Replacements at an antibody interface with SirA

The starting design is an antibody Fv whose heavy and light chains close around a surface loop of the SirA protein from Alphaproteobacteria.

Target sequence: MFQNFTSDFFIDITDDVCPMTFVKTKLLIEKMKSGQIIEIRLCGREPLDNVPRNLKEHGHELLCLERERGSLMPYGVHRLVVKKN

Starting design: VH: EVQLVQSGAEVKKPGASVKVSCKASGYTFTNFEMHWVRQAPGQGLEWIGYIFPRYGRATYRRKFQGRVTMTADTSTSTVYMELSSLRSEDTAVYYCARIDDGDVIRSGLAYWGQGTLVTVSS VL: DVQVTQSPSSLSASVGDRVTITCRSSQSLSYSDDESFLSWYLHKPGKAPQLLIYEASKRGSGVPDRFSGSGSGTDFTLTISSLQPEDFATYYCQQVYEEPATFGQGTKVEIK

Co-folded model of the target and the binder:
Amino acid sequence: MFQNFTSDFFIDITDDVCPMTFVKTKLLIEKMKSGQIIEIRLCGREPLDNVPRNLKEHGHELLCLERERGSLMPYGVHRLVVKKN
Amino acid sequence: EVQLVQSGAEVKKPGASVKVSCKASGYTFTNFEMHWVRQAPGQGLEWIGYIFPRYGRATYRRKFQGRVTMTADTSTSTVYMELSSLRSEDTAVYYCARIDDGDVIRSGLAYWGQGTLVTVSS
Amino acid sequence: DVQVTQSPSSLSASVGDRVTITCRSSQSLSYSDDESFLSWYLHKPGKAPQLLIYEASKRGSGVPDRFSGSGSGTDFTLTISSLQPEDFATYYCQQVYEEPATFGQGTKVEIK
């Protein structure tokens, strides 16, 4: 079940490959203010491992990571919600 | 109740294109992938690809890449699959299919259209 | 691509028989939480496929108790505990672990 968050920013990186997935996300987060929330749409084995991990290592708070309802495969599209610290 | 209703049978010449429709009802159209599967005479089921209507993004099996296009019309809750440069081996029944509903269900195409026979003959 | 191979390709059985069909994957279909991304379908001529089993062992809605699935990793089994006249059909496994979501070649079950 999707948790309801009001996000301030949104980025779709489903067409990107690592490391560009993280680079694009990091650059957008750097423009955000502390406490703001970004919703990130991503898919694939490598981005689903790397993006949440690297954002956490950069000190941001992972609020949720959920597979989008209606997707058949485990590494399909996910919704990642992150709060900038 | 979830229903998937497909367009009628088609007869085509080699080299032509065909566009099959799949009209969805009974659920929030934009929340679910729509998959396409075909079965040629005497053959097994073959996955073609899917489209996610919310984003209009499609993924195709490599053998169909460049010949297949999937689109979605959210105003009519209809998905289209167009196959071009038709060959005799493209003769098949084409199905649209959607996954089962549920927060934890991750594997299974539970809702199927009635199928559309496409015949390619010279 | 992940390949799935069914055995046997066909079989004949009588009403009441126990029938077992196997599906073998070229790589593990296990995901976190020990979930296996394999489905089983029943397909009759002139009808759409019908989902029988998802996640290797869970029955789809409205599927009779005589159908069961088991296995994990690379080896999976569909069992029909007591074959009924309506069960003659072709059965397919499908891996849905990664793209492309490939089907097995099918197993035709004929009633004697």

Antibody residues carry H: or L:, target residues have no prefix, and numbering runs sequentially along each chain. H:Glu33 hydrogen-bonds to Gly70, Ser71 and Leu72, while aliphatic side chains gather around Leu72. Light-chain aromatics meet Pro74 and Tyr75. All structures and binding outcomes here are computed predictions, with no affinity measurements behind them. Each trial modifies the best design so far, called the parent.

Trial 1 makes H:Phe52→Glu/H:Arg57→Lys. The phenylalanine grazes Arg41 and Glu68, and the arginine bonds to Thr14 and Asp15. The pair is predicted to boost binding and is carried forward. H:Glu52 forms a salt bridge with Arg41, while H:Lys57 preserves the arginine's contacts. The new bridge may outweigh both repulsion from Glu68 and the loss of H:Tyr55's hydrogen bonds.

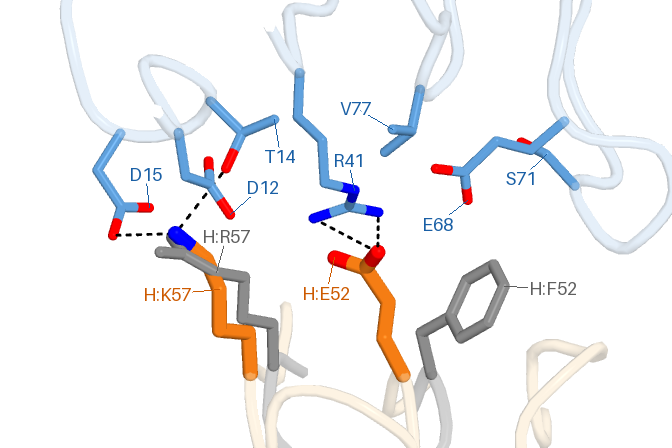
H:Phe52→Glu/H:Arg57→Lys near Thr14, Asp15 and Arg41, with old side chains gray, new ones orange and target residues blue. Each close-up shows one of several predicted models, with close polar atoms joined by dashes; the text goes by what most predictions agree on, which may be fewer bonds.

Trial 2, H:Ile99→Arg/L:Val96→Ala/L:Tyr97→Gly, changes aliphatic neighbours of Leu72 and a tyrosine contacting Arg45 and Tyr75. Predicted binding diminishes sharply. No reliable pose emerges, but adding charge beside a leucine while removing nonpolar surface is plausibly costly.

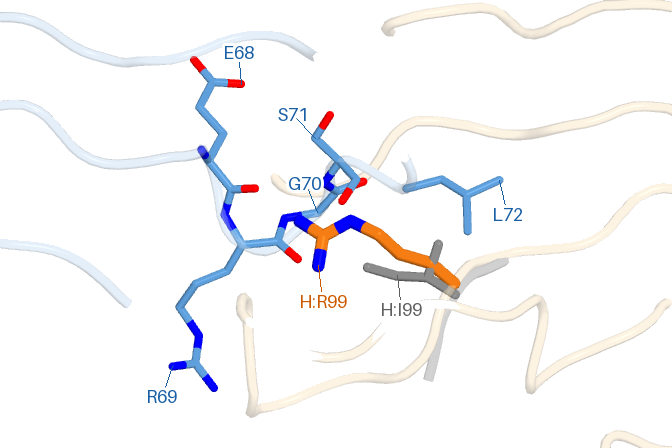
H:Ile99→Arg laid onto the parent's pose, near Gly70 and Leu72.

In trial 3, H:Gly108→Val/L:Tyr97→Asp replaces a glycine that brushes Leu72 and the same tyrosine. This is predicted to diminish binding. The valine adds little contact, and the aspartate forms a salt bridge with Arg45 but gives up the ring's packing. Charge pairing seems a poor substitute for aromatic surface here.

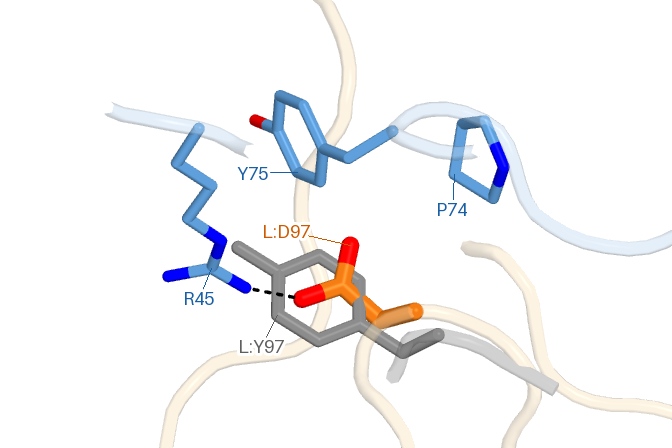
L:Tyr97→Asp beside Arg45 and Tyr75.

Trial 4 combines H:Tyr55→Asn/H:Lys57→Gly/H:Ile99→Asn. The tyrosine rests on Arg41, the lysine bonds to Thr14 and Asp15, and the isoleucine touches Gly70 and Leu72. Predicted binding is essentially unchanged, so the parent stays. The lysine's bonds vanish and packing on Arg41 fades, but H:Asn99 keeps its neighbours and hydrogen-bonds to Arg69's backbone, while H:Arg54 pairs with Glu68. Gains and losses may cancel.

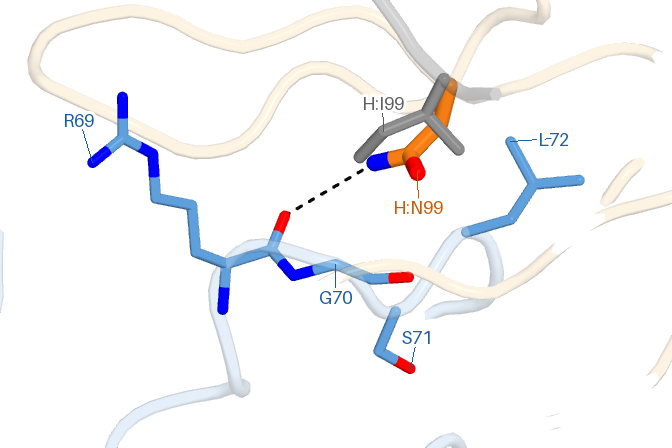
H:Ile99→Asn beside Arg69, Gly70 and Leu72.

Trial 5, H:Glu52→Tyr/H:Lys57→Tyr, puts rings in place of the charged partners of Arg41 and Asp15. Binding is predicted to diminish greatly, and the pose is uncertain. Because the lysine was dispensable in trial 4's combination, losing the glutamate or adding bulk is the likelier cause.

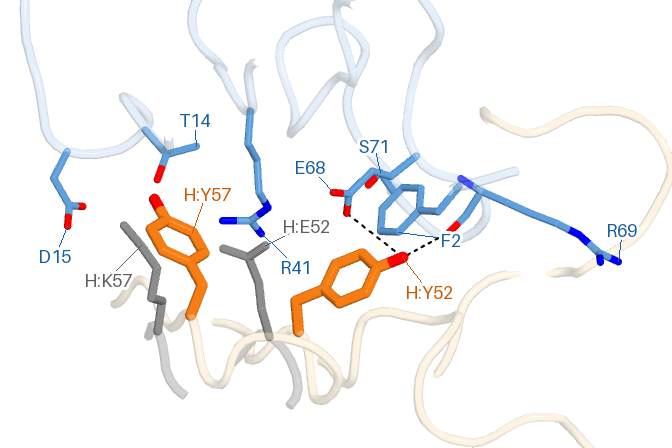
H:Glu52→Tyr/H:Lys57→Tyr near Asp15, Arg41 and Glu68.

Trial 6 makes H:Gly102→Ala/H:Ser107→Lys/L:Tyr31→Met. The glycine has no lasting contact, the serine hydrogen-bonds to Arg67 and Leu72's backbone, and the tyrosine lies against Pro74 and Tyr75. The set is predicted to diminish binding. With no dependable pose, repulsion between lysine and Arg67 and lost ring packing remain only possibilities.

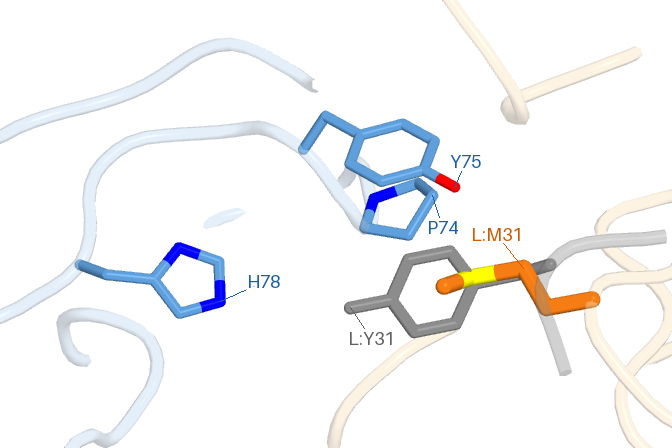
L:Tyr31→Met beside Pro74 and Tyr75.

In trial 7, H:Glu33→Leu/L:Glu98→Ile exchanges the glutamate bonded along Gly70 to Leu72 and the one paired with Arg45. Computed binding diminishes steeply, and the antibody cannot be placed reliably. Hydrocarbon side chains can supply neither hydrogen bonds nor salt bridges, which probably explains the loss.

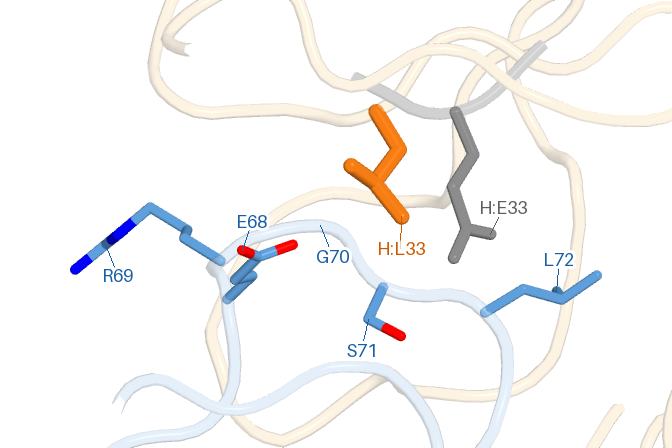
H:Glu33→Leu beside Gly70, Ser71 and Leu72.

Trial 8, H:Asn31→Asp/H:Tyr55→Trp, alters an asparagine skimming Gly70 and the ring on Arg41. A boost in binding is predicted, and this becomes the parent. H:Asp31 forms a salt bridge with Arg69, and the larger indole covers Phe10 as well as Arg41. Either addition could account for the gain.

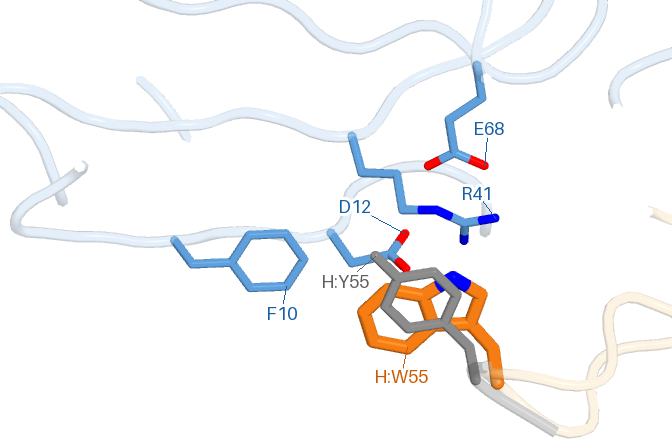
H:Tyr55→Trp beside Phe10 and Arg41.

Trial 9 makes H:Ile99→His/L:Phe37→Thr, where the isoleucine meets Gly70 and Leu72 and the phenylalanine meets Pro74. The pair is predicted to diminish binding greatly. Histidine hydrogen-bonds to Gly70's backbone and threonine still touches Pro74, yet Leu72 loses its bond to H:Ser107 and its packing with H:Leu109, and L:Glu98 releases Arg45. A local gain apparently comes with a poorer overall fit.

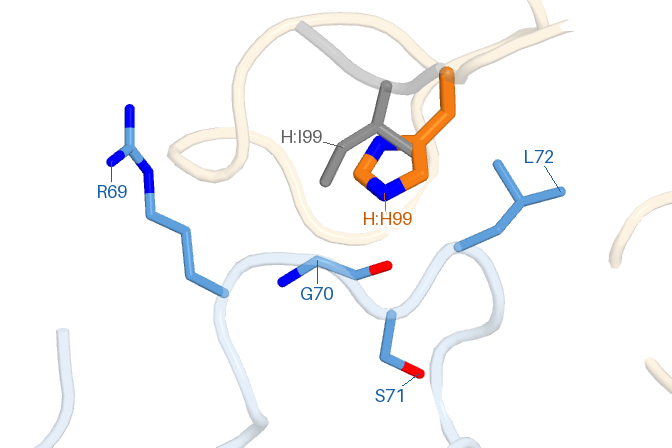
H:Ile99→His beside Gly70, Ser71 and Leu72.

In trial 10, H:Arg106→Lys/L:Glu99→Pro replaces an arginine without persistent contact and a glutamate lying against Met73. This is predicted to boost binding, and both replacements are kept. The contacts are unchanged and offer no explanation, although proline might stiffen its loop or better suit the nonpolar methionine.

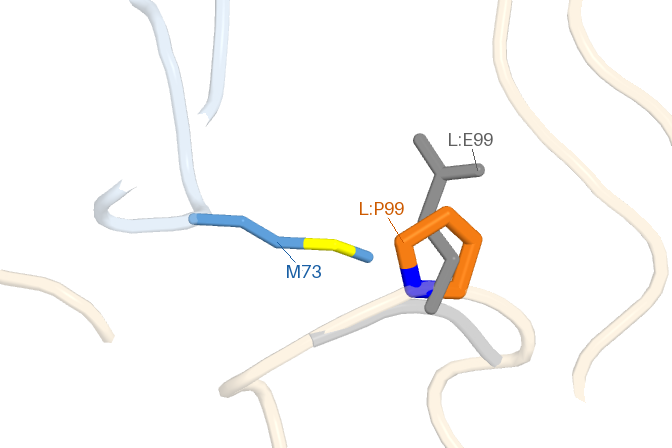
L:Glu99→Pro beside Met73.

Trial 11, H:Ser107→Leu/L:Phe37→Tyr, changes the serine bonded to Arg67 and Leu72 and the ring on Pro74. Modelled binding diminishes. Packing against Leu72 and Pro74 survives, but the serine's hydrogen bonds disappear, as do H:Asp31's backbone bond to Gly70 and L:Tyr97's packing on Arg45. The missing serine hydroxyl is a likely contributor.

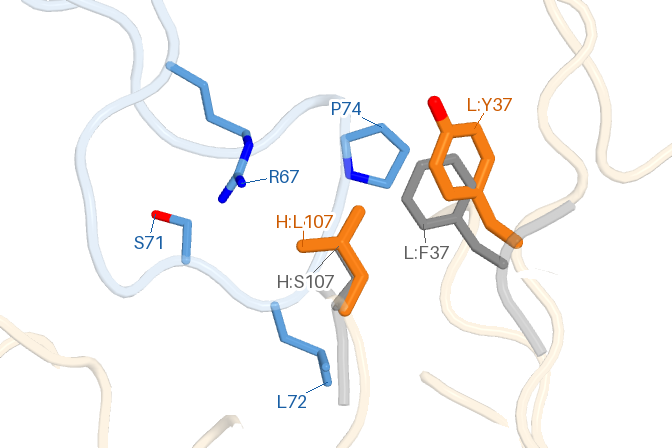
H:Ser107→Leu/L:Phe37→Tyr near Arg67, Leu72 and Pro74.

Trial 12 introduces L:Val96→Tyr/L:Ala101→Lys. The valine sits against Leu72, and the alanine just reaches Met73. Binding is expected to diminish severely. No trustworthy pose results, but the larger side chains may crowd the target's loop.

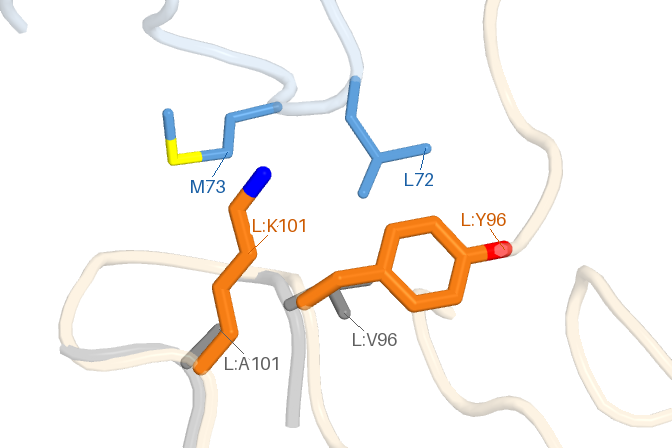
L:Val96→Tyr/L:Ala101→Lys beside Leu72 and Met73.

Trial 13 combines H:Phe32→Tyr/H:Asp101→Glu/L:Ser30→Arg. The phenylalanine covers Arg69 and Gly70, the aspartate pairs with Arg69, and the serine has no stable partner. Together they are predicted to boost binding, giving a new parent. Tyrosine retains the packing, the salt bridge is lost, and L:Arg30 finds no lasting contact, so the contacts leave the gain unexplained.

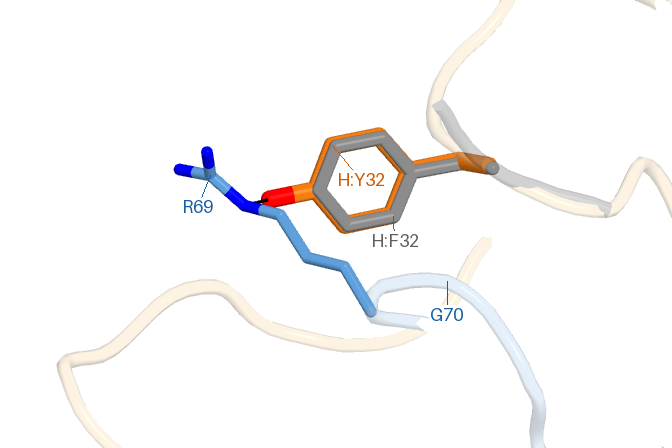
H:Phe32→Tyr beside Arg69 and Gly70.

In trial 14, H:Glu33→Arg/H:Ile105→Trp/L:Tyr31→Pro alters the glutamate bonded along Gly70 to Leu72, an isoleucine on Arg67 and Arg69, and the ring on Pro74 and Tyr75. Predicted binding diminishes sharply, with no well-defined pose. Charge reversal could disrupt the hydrogen bonds, though the other replacements may also contribute.

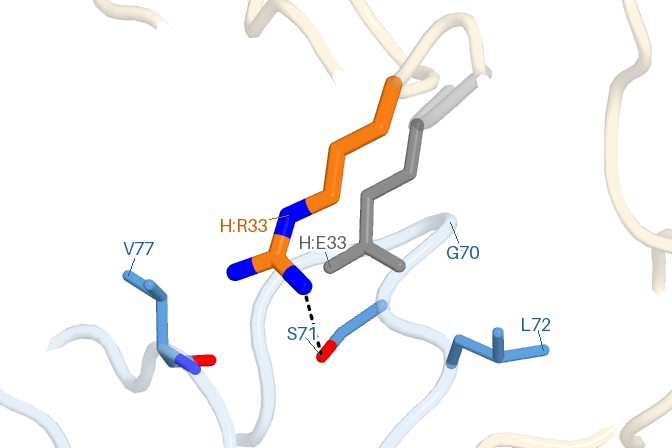
H:Glu33→Arg beside Gly70, Ser71 and Leu72.

Trial 15 makes H:Glu52→Met/H:Trp55→Tyr/H:Ile105→Tyr, changing Arg41's charged and aromatic partners and the isoleucine on Arg67 and Arg69. The set is predicted to diminish binding greatly. H:Tyr105 keeps the isoleucine's contacts, but the Arg41 salt bridge disappears, H:Tyr55 shifts to Glu68, and hydrogen bonds to Thr14 and Arg67 break. The loosened hold around Arg41 probably matters.

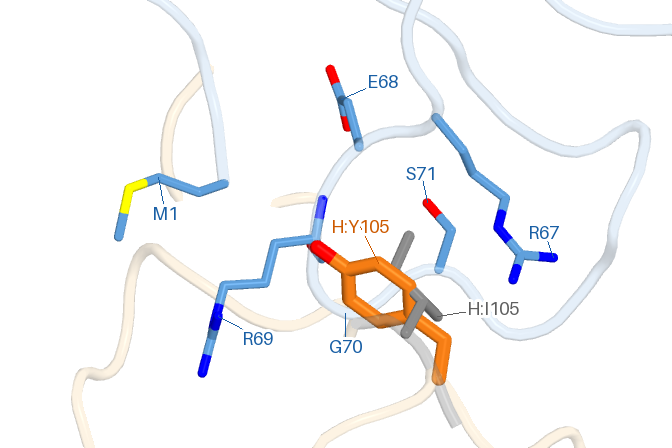
H:Ile105→Tyr beside Arg67 and Arg69.

Trial 16, L:Tyr97→Gly/L:Ala101→Arg, replaces the ring on Arg45 and Tyr75 and the alanine near Met73. Computed binding is again greatly diminished, and the pose is unresolved. Lost aromatic packing and a long cation beside Met73 are both plausible causes.

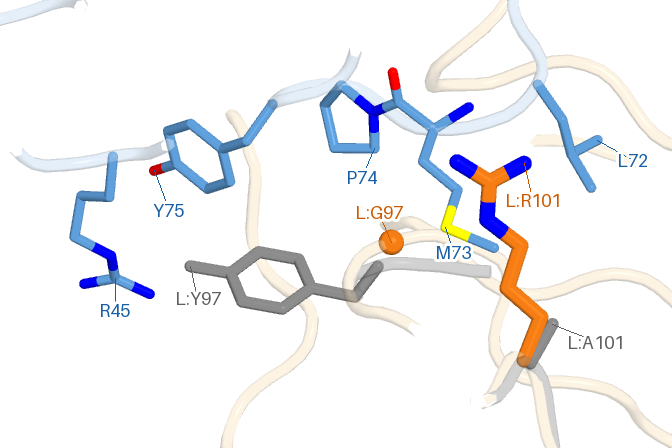
L:Tyr97→Gly/L:Ala101→Arg laid onto the parent's pose, near Arg45, Met73 and Tyr75.

Trial 17 makes H:Leu109→Val/L:Tyr97→Trp, at a leucine touching Leu72 and the same tyrosine. The pair is predicted to diminish binding. Valine falls short of Leu72, tryptophan leaves Arg45 to lie on Pro74 and Tyr75, and heavy-chain hydrogen bonds to Gly70 and Ser71 are lost. Keeping the chemical class seems insufficient when the reach changes.

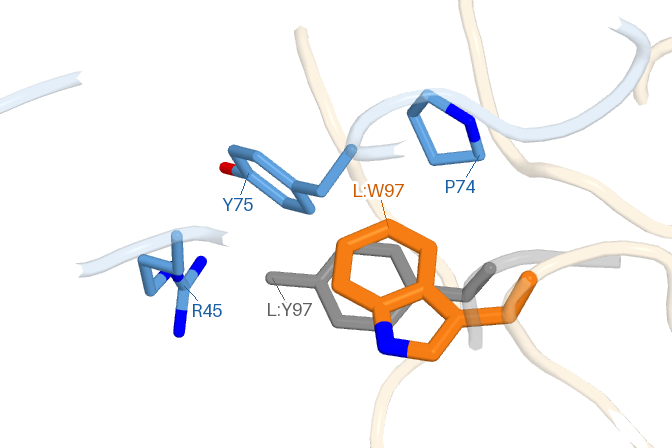
L:Tyr97→Trp near Arg45, Pro74 and Tyr75.

The best design comes from trial 13 and also carries the replacements of trials 1, 8 and 10. It is predicted to bind far better than the start, with moderate confidence in the modelled interface.

Final design: VH: EVQLVQSGAEVKKPGASVKVSCKASGYTFTDYEMHWVRQAPGQGLEWIGYIEPRWGKATYRRKFQGRVTMTADTSTSTVYMELSSLRSEDTAVYYCARIDEGDVIKSGLAYWGQGTLVTVSS VL: DVQVTQSPSSLSASVGDRVTITCRSSQSLRYSDDESFLSWYLHKPGKAPQLLIYEASKRGSGVPDRFSGSGSGTDFTLTISSLQPEDFATYYCQQVYEPPATFGQGTKVEIK

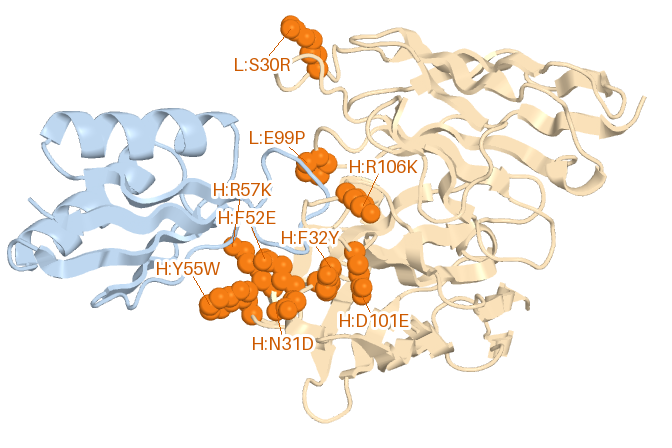
The final complex, with the target pale blue, the antibody pale orange and side chains that differ from the start as orange spheres.

The predictions favor a binder that holds the target's loop through both hydrogen bonds and close packing, although replacements always came in groups and individual roles remain inferences. H:Glu33 and H:Ser107 supply the polar groups. H:Ile99, H:Leu109 and L:Val96 fit around Leu72, with asparagine apparently tolerated in place of H:Ile99. L:Tyr31, L:Phe37 and L:Tyr97 give aromatic cover to Pro74, Tyr75 and Arg45, and L:Pro99 meets Met73. At the edges, the favored pattern is an acid facing an arginine, H:Glu52 at Arg41 and H:Asp31 at Arg69, with the broad ring of H:Trp55 reaching Phe10. The predictions disfavor removing the central hydrogen-bonding side chains, stripping away light-chain rings, shortening Leu72's aliphatic neighbours, or placing bulky or positively charged groups beside Leu72 and Met73.